# Mutating a nanobody against a Caenorhabditis ankyrin-repeat protein

A helical surface that mixes nonpolar, amide and charged side chains poses a double problem: a binder must cover the nonpolar groups while leaving the polar ones with partners or access to water. The target here is an ankyrin-repeat domain-containing protein from Caenorhabditis, possibly a single domain of it, and the binder is a 114-residue nanobody. All structures are computer models, and all binding effects are predicted from them rather than measured.

Target sequence: MPAAAEEKATAMLLQCIENGRVDILCSILSQMKNKADFHEQVDVICCSEGTLLHIAVTLDSTDTVSALLANGVNACVQNNEGKTAFQCCKSDAVRNAFVQEVLRAITMSK

Starting nanobody: QVQLQESGGGLVQAGGSLRLSCAASGSVTSSWPMGWYRQAPGKQREFVAISFGGKTHYAGSVKGRFTISRDNAKNTVYLQMNSLEPEDTAVYYCNVFNRRDDYWGQGTQVTVSA

Predicted structure:
């Protein structure tokens, strides 16, 4: 059955990630995160790498990883190999982006 | 290989309206995001609006005043700018991209006088 609803934002977000358009990515995410279907659109397995966050990690893009995490993307989703995006990190810079976001979330709890 | 041609810029008084057009030629398809950025003197280029897959998205500063629309038959995107303010003064750039490529127009000047 083809999708009958609005085209999911996943494809647009993926294009932003692959093209390094962090400004558009953040703008879209900030408007999506109050919607009921936010996680259904941003936390799905959407390619062989896994979720959008897995793709950002594969591209080794610190800015993209930070933007996704800061906007409430679920870091605990496992890809088809059973790995979280953090477990797929290749560089210390990207690993540090996860650490900094955890620290930010703890210090900014309301 | 994509070429973008902006038009519709000009001088307008505050509270006025302008409609920008951007015609794309070459291998652009309706699935490619098309949109608008702007750059005021001495500032970084900033996102304004984008159209993709029947969806639109706006920067907060223009939401409610600007409307992006798209005519896929003409490969043309429009920006209707209402309730213009002096802070909207900038060069407006058309942008289209896909996974591999990123294309920009040469820009059209919008000047909003008090």
């Amino acid at each position: 059955m083809p999708a009958a609803a609005e085209e999911k934002a996943t494809a647009m977000l993926l294009q932003c990630i692959e093209n390094g358009r962090v400004d558009i990515l953040c703008s879209i995410l900030s408007q999506m995160k109050n919607k009921a279907d936010f996680h259904e659109q941003v936390d799905v397995i959407c390619c062989s790498e896994g979720t959008l966050l897995h793709i950002a990690v594969t591209l080794d893009s610190t800015d993209t990883v930070s933007a996704l995490l800061a906007n409430g993307v679920n870091a605990c989703v496992q890809n088809n190999e059973g790995k979280t995006a953090f477990q797929c990190c290749k560089s210390d810079a990207v690993r540090n982006a996860f650490v900094q976001e955890v620290l930010r979330a703890i210090t900014m709890s309301k | 290989q994509v070429q973008l041609q902006e038009s519709g810029g000009g001088l307008v008084q505050a509270g006025g309206s302008l409609r920008l057009s951007c015609a794309a030629s070459g291998s652009v398809t309706s699935s490619w995001p098309m949109g608008w950025y702007r750059q005021a003197p001495g500032k970084q280029r900033e996102f304004v609006a984008i159209s993709f897959g029947g969806k639109t998205h706006y920067a907060g500063s223009v939401k409610g005043r600007f409307t992006i629309s798209r005519d896929n038959a003409k490969n043309t995107v429009y920006l209707q700018m209402n309730s213009l303010e002096p802070e909207d003064t900038a060069v407006y750039y058309c942008n289209v991209f896909n996974r591999r490529d990123d294309y920009w127009g040469q820009g059209t000047q919008v000047t909003v006088s008090a």

Numbering is sequential along each chain, without an antibody numbering scheme.

At the start, the nanobody's framework and CDR2 cover target Ala11, Met12, Ile24, Ser27 and Ile28, with hydrogen bonds extending to Asp23 and Gln31. CDR1 touches target Gln15, and CDR3 meets the polar cluster of Glu18, Asn19 and Arg21.

## 1. G53R and D102L

The G53R/D102L variant's predicted affinity for the target falls sharply from that of the starting design. Gly53 in CDR2 has no steady contact, whereas Asp102 in CDR3 forms a salt bridge with target Arg21 that leucine cannot make. The variant has no reliable binding geometry, so neither mutation can be singled out.

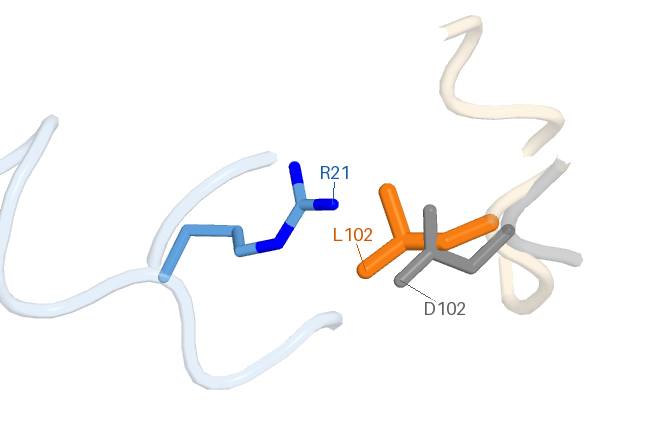
D102L is shown near target Arg21, with the variant overlaid on the earlier pose, the old side chain gray, the new one orange and target residues blue. The close-ups each come from a single predicted structure, whose polar contacts are dashed; the discussion ignores those that don't recur across predictions.

## 2. H57S

After H57S in CDR2, the predicted affinity is far lower. His57 packs against target Ser27, Ile28 and Gln31 and hydrogen-bonds to Ser27 and the Ile28 backbone. With serine, the model cannot place the nanobody confidently. Serine is polar too, but probably lacks the reach and surface of the imidazole ring.

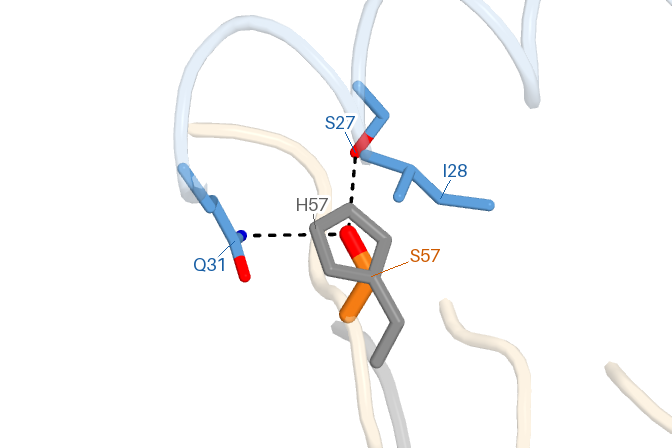
H57S is shown with target Ser27, Ile28 and Gln31.

## 3. S31M and Y58V

As a result of S31M and Y58V, predicted affinity increases, and both are carried forward. In CDR1, Ser31 grazes target Gln15, while methionine makes no lasting contact. In CDR2, position 58 hydrogen-bonds to target Gln31 through its backbone, which valine does as tyrosine did. These contacts do not explain the gain.

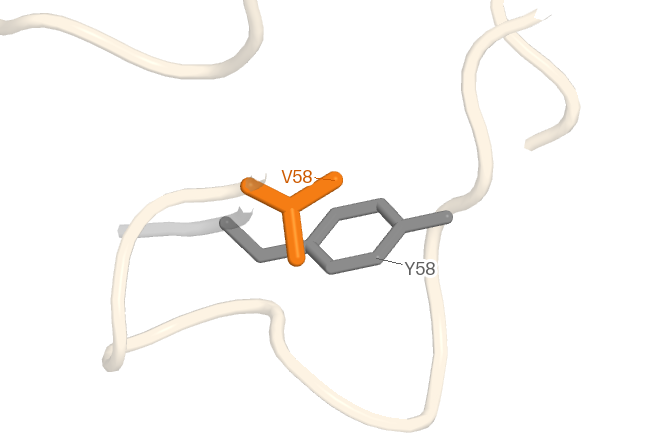
Y58V is shown with no target residue close enough to draw.

## 4. H57D, N95R and R100K

The H57D/N95R/R100K variant's computed affinity drops steeply, and its placement is uncertain. Aspartate removes the His57 ring from target Ser27, Ile28 and Gln31. In CDR3, arginine replaces Asn95, a hydrogen-bond partner of target Arg21, and could repel that residue. Arg100 only brushes target Asn19. Trial 2 suggests that losing His57 could suffice.

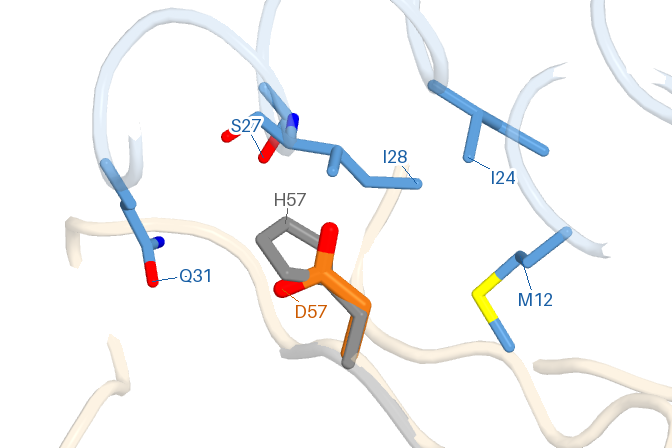
H57D is overlaid on the earlier pose near target Ser27, Ile28 and Gln31.

## 5. P33N

After P33N in CDR1, the predicted affinity is higher, making this the best design so far. Proline packs on target Gln15, whereas asparagine lightly touches Gln15 and Asn19. In CDR2, Phe52 trades target Ala11 for Cys16 and Ile24, and Lys55 gains Met12. The benefit may come from this repacking, and it arises despite loss of the salt bridge from binder Asp102 to target Arg21.

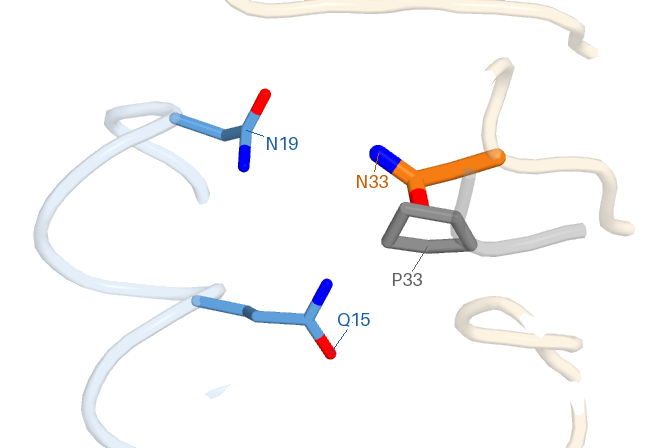
P33N is shown with target Gln15 and Asn19.

## 6. V28I and K55F

With V28I and K55F, predicted affinity holds, and neither is kept. Binder position 28 in CDR1 makes no steady contact with either side chain. Phe55 retains lysine's packing on target Ala11 and Met12 and adds Lys8, but binder His57 loses its contact with Met12. These changes may offset each other.

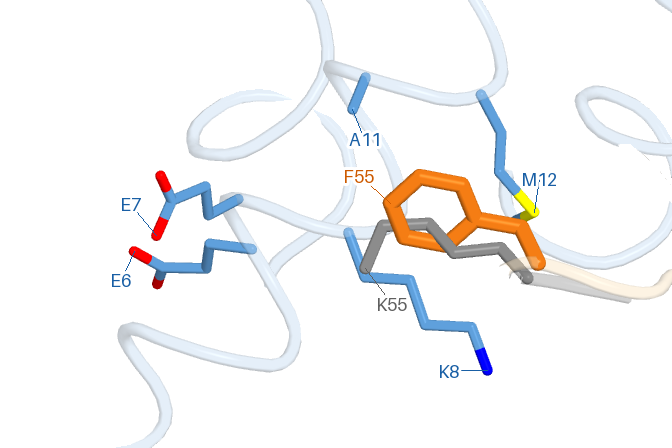
K55F is shown with target Lys8, Ala11 and Met12.

## 7. K55F, T56R and D102E

The K55F/T56R/D102E variant's modelled affinity is about the same, so the best design so far stands. Phe55 again reaches target Lys8 while binder His57 loses Met12. Arg56 in CDR2, like threonine, only skims Met12. The longer Glu102 restores the salt bridge to target Arg21 with no net gain, perhaps because water competes for both charges.

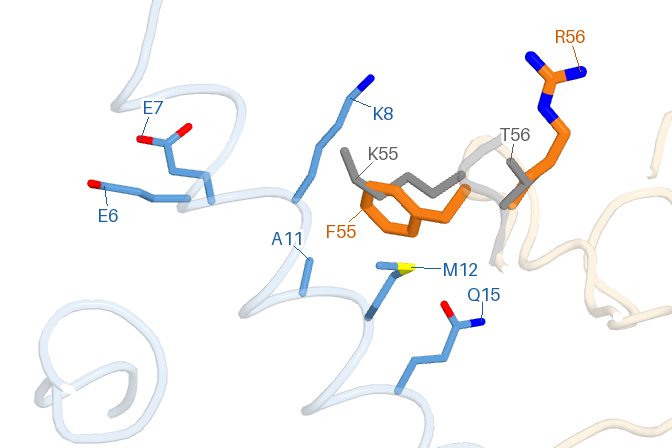
K55F and T56R are shown near target Lys8, Ala11, Met12 and Gln15.

## 8. N33G, F97V and D102K

After N33G, F97V and D102K, the expected affinity is much lower, and no dependable pose emerges. Valine removes the CDR3 ring that packs on target Asn19 and Arg21, lysine brings a like charge near Arg21, and glycine deletes the amide beside Gln15 and Asn19. Any of these could contribute.

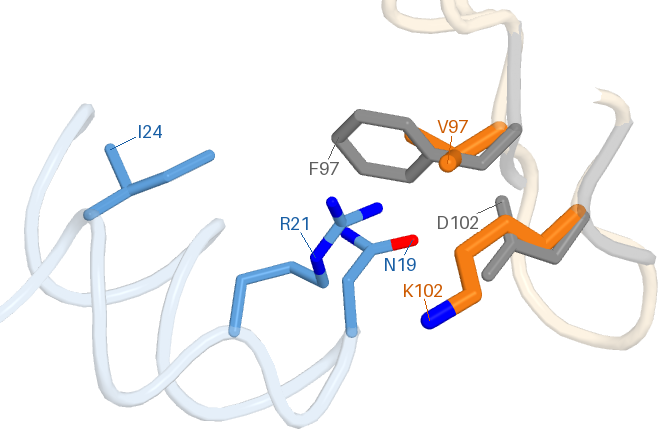
F97V and D102K are overlaid on the earlier pose near target Asn19, Arg21 and Ile24.

## 9. I50W, F52L and F97L

As a result of I50W, F52L and F97L, predicted affinity decreases greatly. In CDR2, Ile50 packs only on target Ile24, but tryptophan also covers Met12, Gln15 and Cys16. These are the former partners of Phe52, whose replacement keeps only Gln15. Leu97 still touches target Asn19 and Arg21, while binder His57 gains a hydrogen bond and Asp102 a salt bridge. The contacts do not explain so large a loss, although crowding by tryptophan or a poorer fit of Leu97 might.

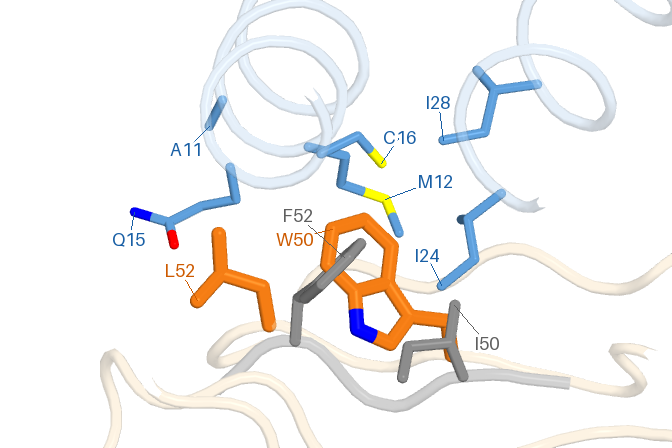
I50W and F52L are shown with target Met12, Gln15, Cys16 and Ile24.

## 10. F97L and R99I

The F97L/R99I variant's predicted affinity declines heavily, and its binding mode is unresolved. Arg99 in CDR3 packs on target Glu18, forms a salt bridge with it and hydrogen-bonds to Asn19 through its backbone. Isoleucine cannot pair with that charge, and Leu97 removes the ring beside target Arg21, so both changes are suspect.

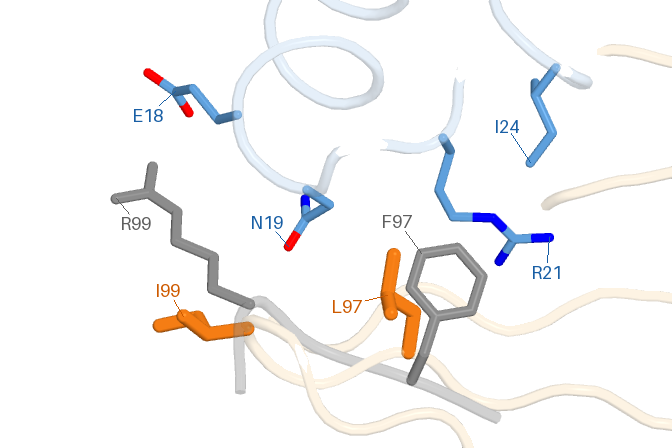
F97L and R99I are shown near target Glu18, Asn19 and Arg21.

## 11. F52Y and F97Y

After F52Y and F97Y, the predicted affinity is essentially unchanged, and neither is retained. Tyr52 keeps target Met12 and Gln15 but loses Cys16 and Ile24, while Tyr97 preserves the packing on Asn19 and Arg21. Target Arg21 gains a salt bridge with binder Asp102 and loses a hydrogen bond with framework Tyr37. Position 97 appears to accept another flat ring, a shape suited to lying against amide and guanidinium groups.

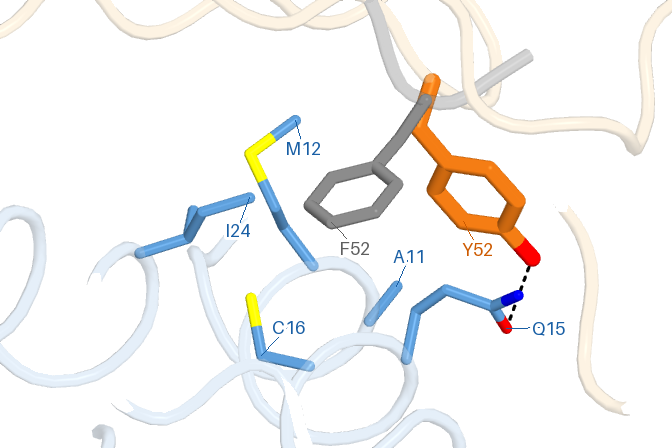
F52Y is shown with target Met12, Gln15, Cys16 and Ile24.

## 12. H57E

As a result of H57E, computed affinity decreases. Glutamate keeps the packing on target Ile28 but loses histidine's contacts with Met12, Ser27 and Gln31. Binder Lys55 also leaves Met12, and a new hydrogen bond from framework Lys63 to target Gln31 does not compensate. As with serine, the likely deficit is a ring that both packs and hydrogen-bonds.

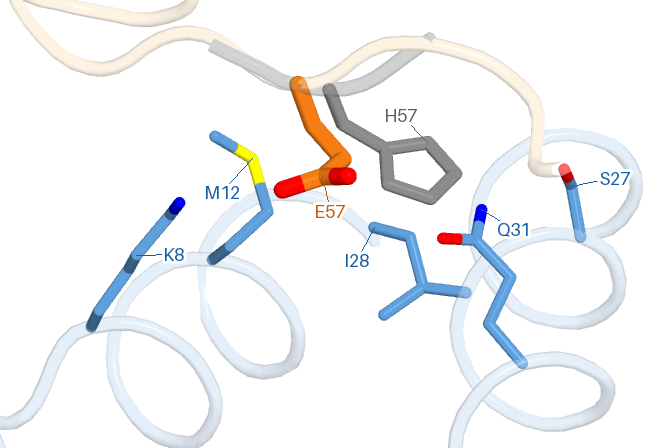
H57E is shown near target Met12, Ser27, Ile28 and Gln31.

## 13. F52W, K55Y and T56P

The F52W/K55Y/T56P variant's predicted affinity is reduced. Trp52 gains a hydrogen bond to target Gln15 but gives up Cys16 and Ile24. Tyr55 exchanges target Ala11 for Lys8, and Pro56 loses threonine's faint contact with Met12. Proline may also strain CDR2, but these effects cannot be separated.

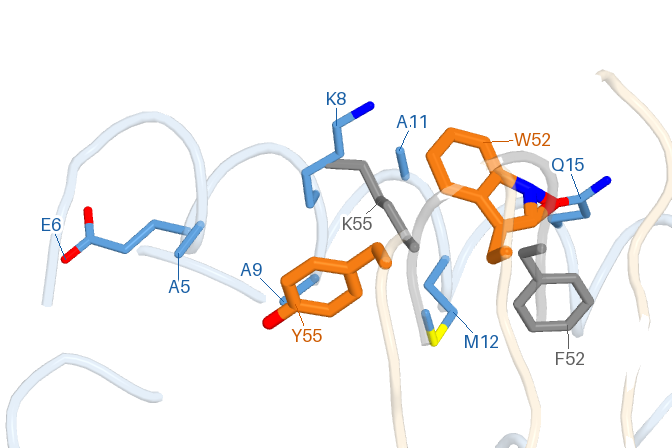
F52W and K55Y are shown with target Lys8, Ala11, Met12 and Gln15.

## 14. T56D, H57L and F97L

After T56D, H57L and F97L, the modelled affinity is far lower, with no trustworthy arrangement of the complex. Leu57 cannot reproduce the hydrogen bond to target Ser27, Leu97 removes the ring against Asn19 and Arg21, and Asp56 puts a charge near nonpolar Met12. The result fits earlier losses involving binder positions 57 and 97.

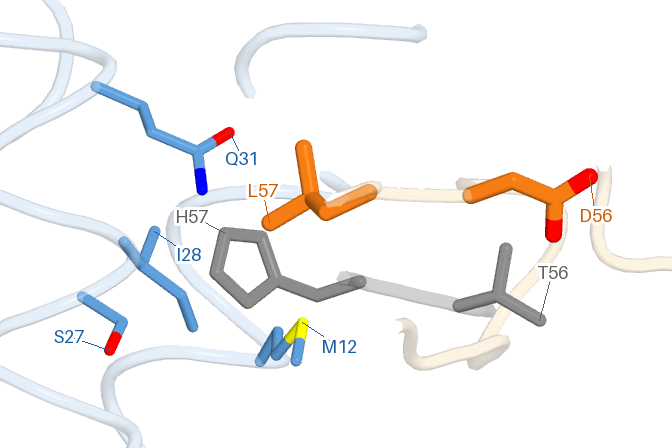
H57L and T56D are shown near target Met12, Ser27, Ile28 and Gln31.

## 15. F52Y, F97L and D102M

As a result of F52Y, F97L and D102M, predicted affinity plunges, and the pose is uncertain. Tyr52, which adds a hydroxyl near target Met12 and Gln15, was tolerated in trial 11. Suspicion therefore falls on the loss of the Phe97 ring and the Asp102 charge, both near target Arg21.

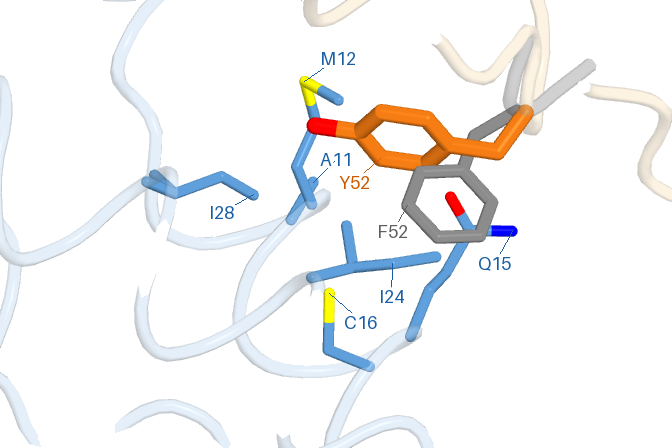
F52Y is overlaid on the earlier pose near target Met12, Gln15, Cys16 and Ile24.

## 16. F52L, G53R and K55F

The F52L/G53R/K55F variant's predicted affinity increases, and all three mutations are kept. Leu52 retains only target Gln15, while Arg53 forms a backbone hydrogen bond to Gln15 that glycine did not. Phe55 covers target Lys8, Ala11, Met12 and Gln15, and binder His57 again loses Met12. Each mutation appeared earlier in a variant that brought no gain, so the benefit may depend on CDR2 repacking as a unit.

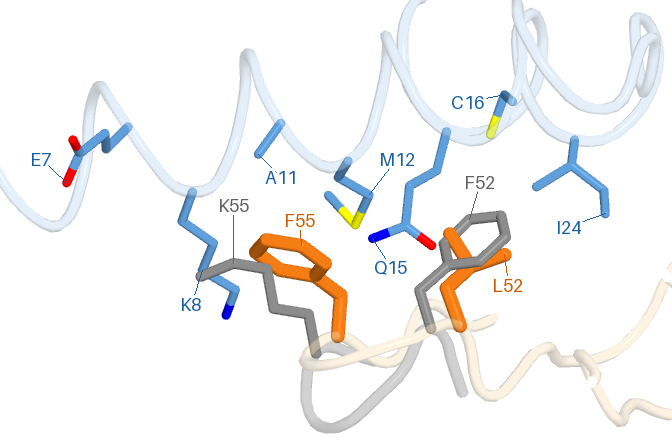
K55F and F52L are shown with target Lys8, Ala11, Met12 and Gln15.

## The resulting design

The best design overall comes from trial 16 and carries S31M, P33N, F52L, G53R, K55F and Y58V. Its interface is modelled with confidence, and its predicted affinity is far above that of the start.

Final nanobody: QVQLQESGGGLVQAGGSLRLSCAASGSVTSMWNMGWYRQAPGKQREFVAISLRGFTHVAGSVKGRFTISRDNAKNTVYLQMNSLEPEDTAVYYCNVFNRRDDYWGQGTQVTVSA

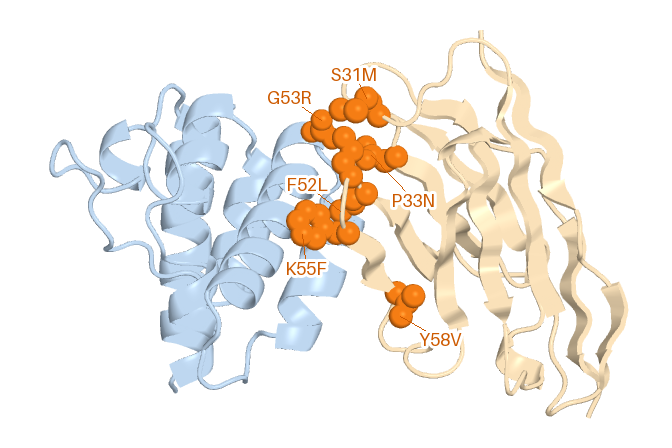
The final complex is shown with the target pale blue, the binder pale orange and side chains that differ from the start as orange spheres.

## What the predictions favor

Against target Ser27, Ile28 and Gln31, the predictions favor histidine at binder position 57, where every replacement tried accompanies a loss. Binder Phe47 and Ile50 provide nonpolar cover for target Ile24. Along the helix from target Lys8 to Gln15, the favored combination is binder Leu52, Arg53 and Phe55, which joins nonpolar packing to a backbone hydrogen bond.

The target's polar residues are matched by hydrogen bonds from binder Asn33 to Asn19, Tyr37 to Arg21 and Asp23, and Asn95 to Arg21, and by a salt bridge from Arg99 to Glu18. Binder position 97 appears to need an aromatic ring against target Asn19 and Arg21.

The predictions argue against leucine or valine at binder position 97 and, more tentatively, against tryptophan at 50 or 52 and loss of the charge at 99 or 102, although none of these changes was tested alone. A salt bridge from position 102 appears dispensable, and added contacts do not by themselves raise predicted affinity.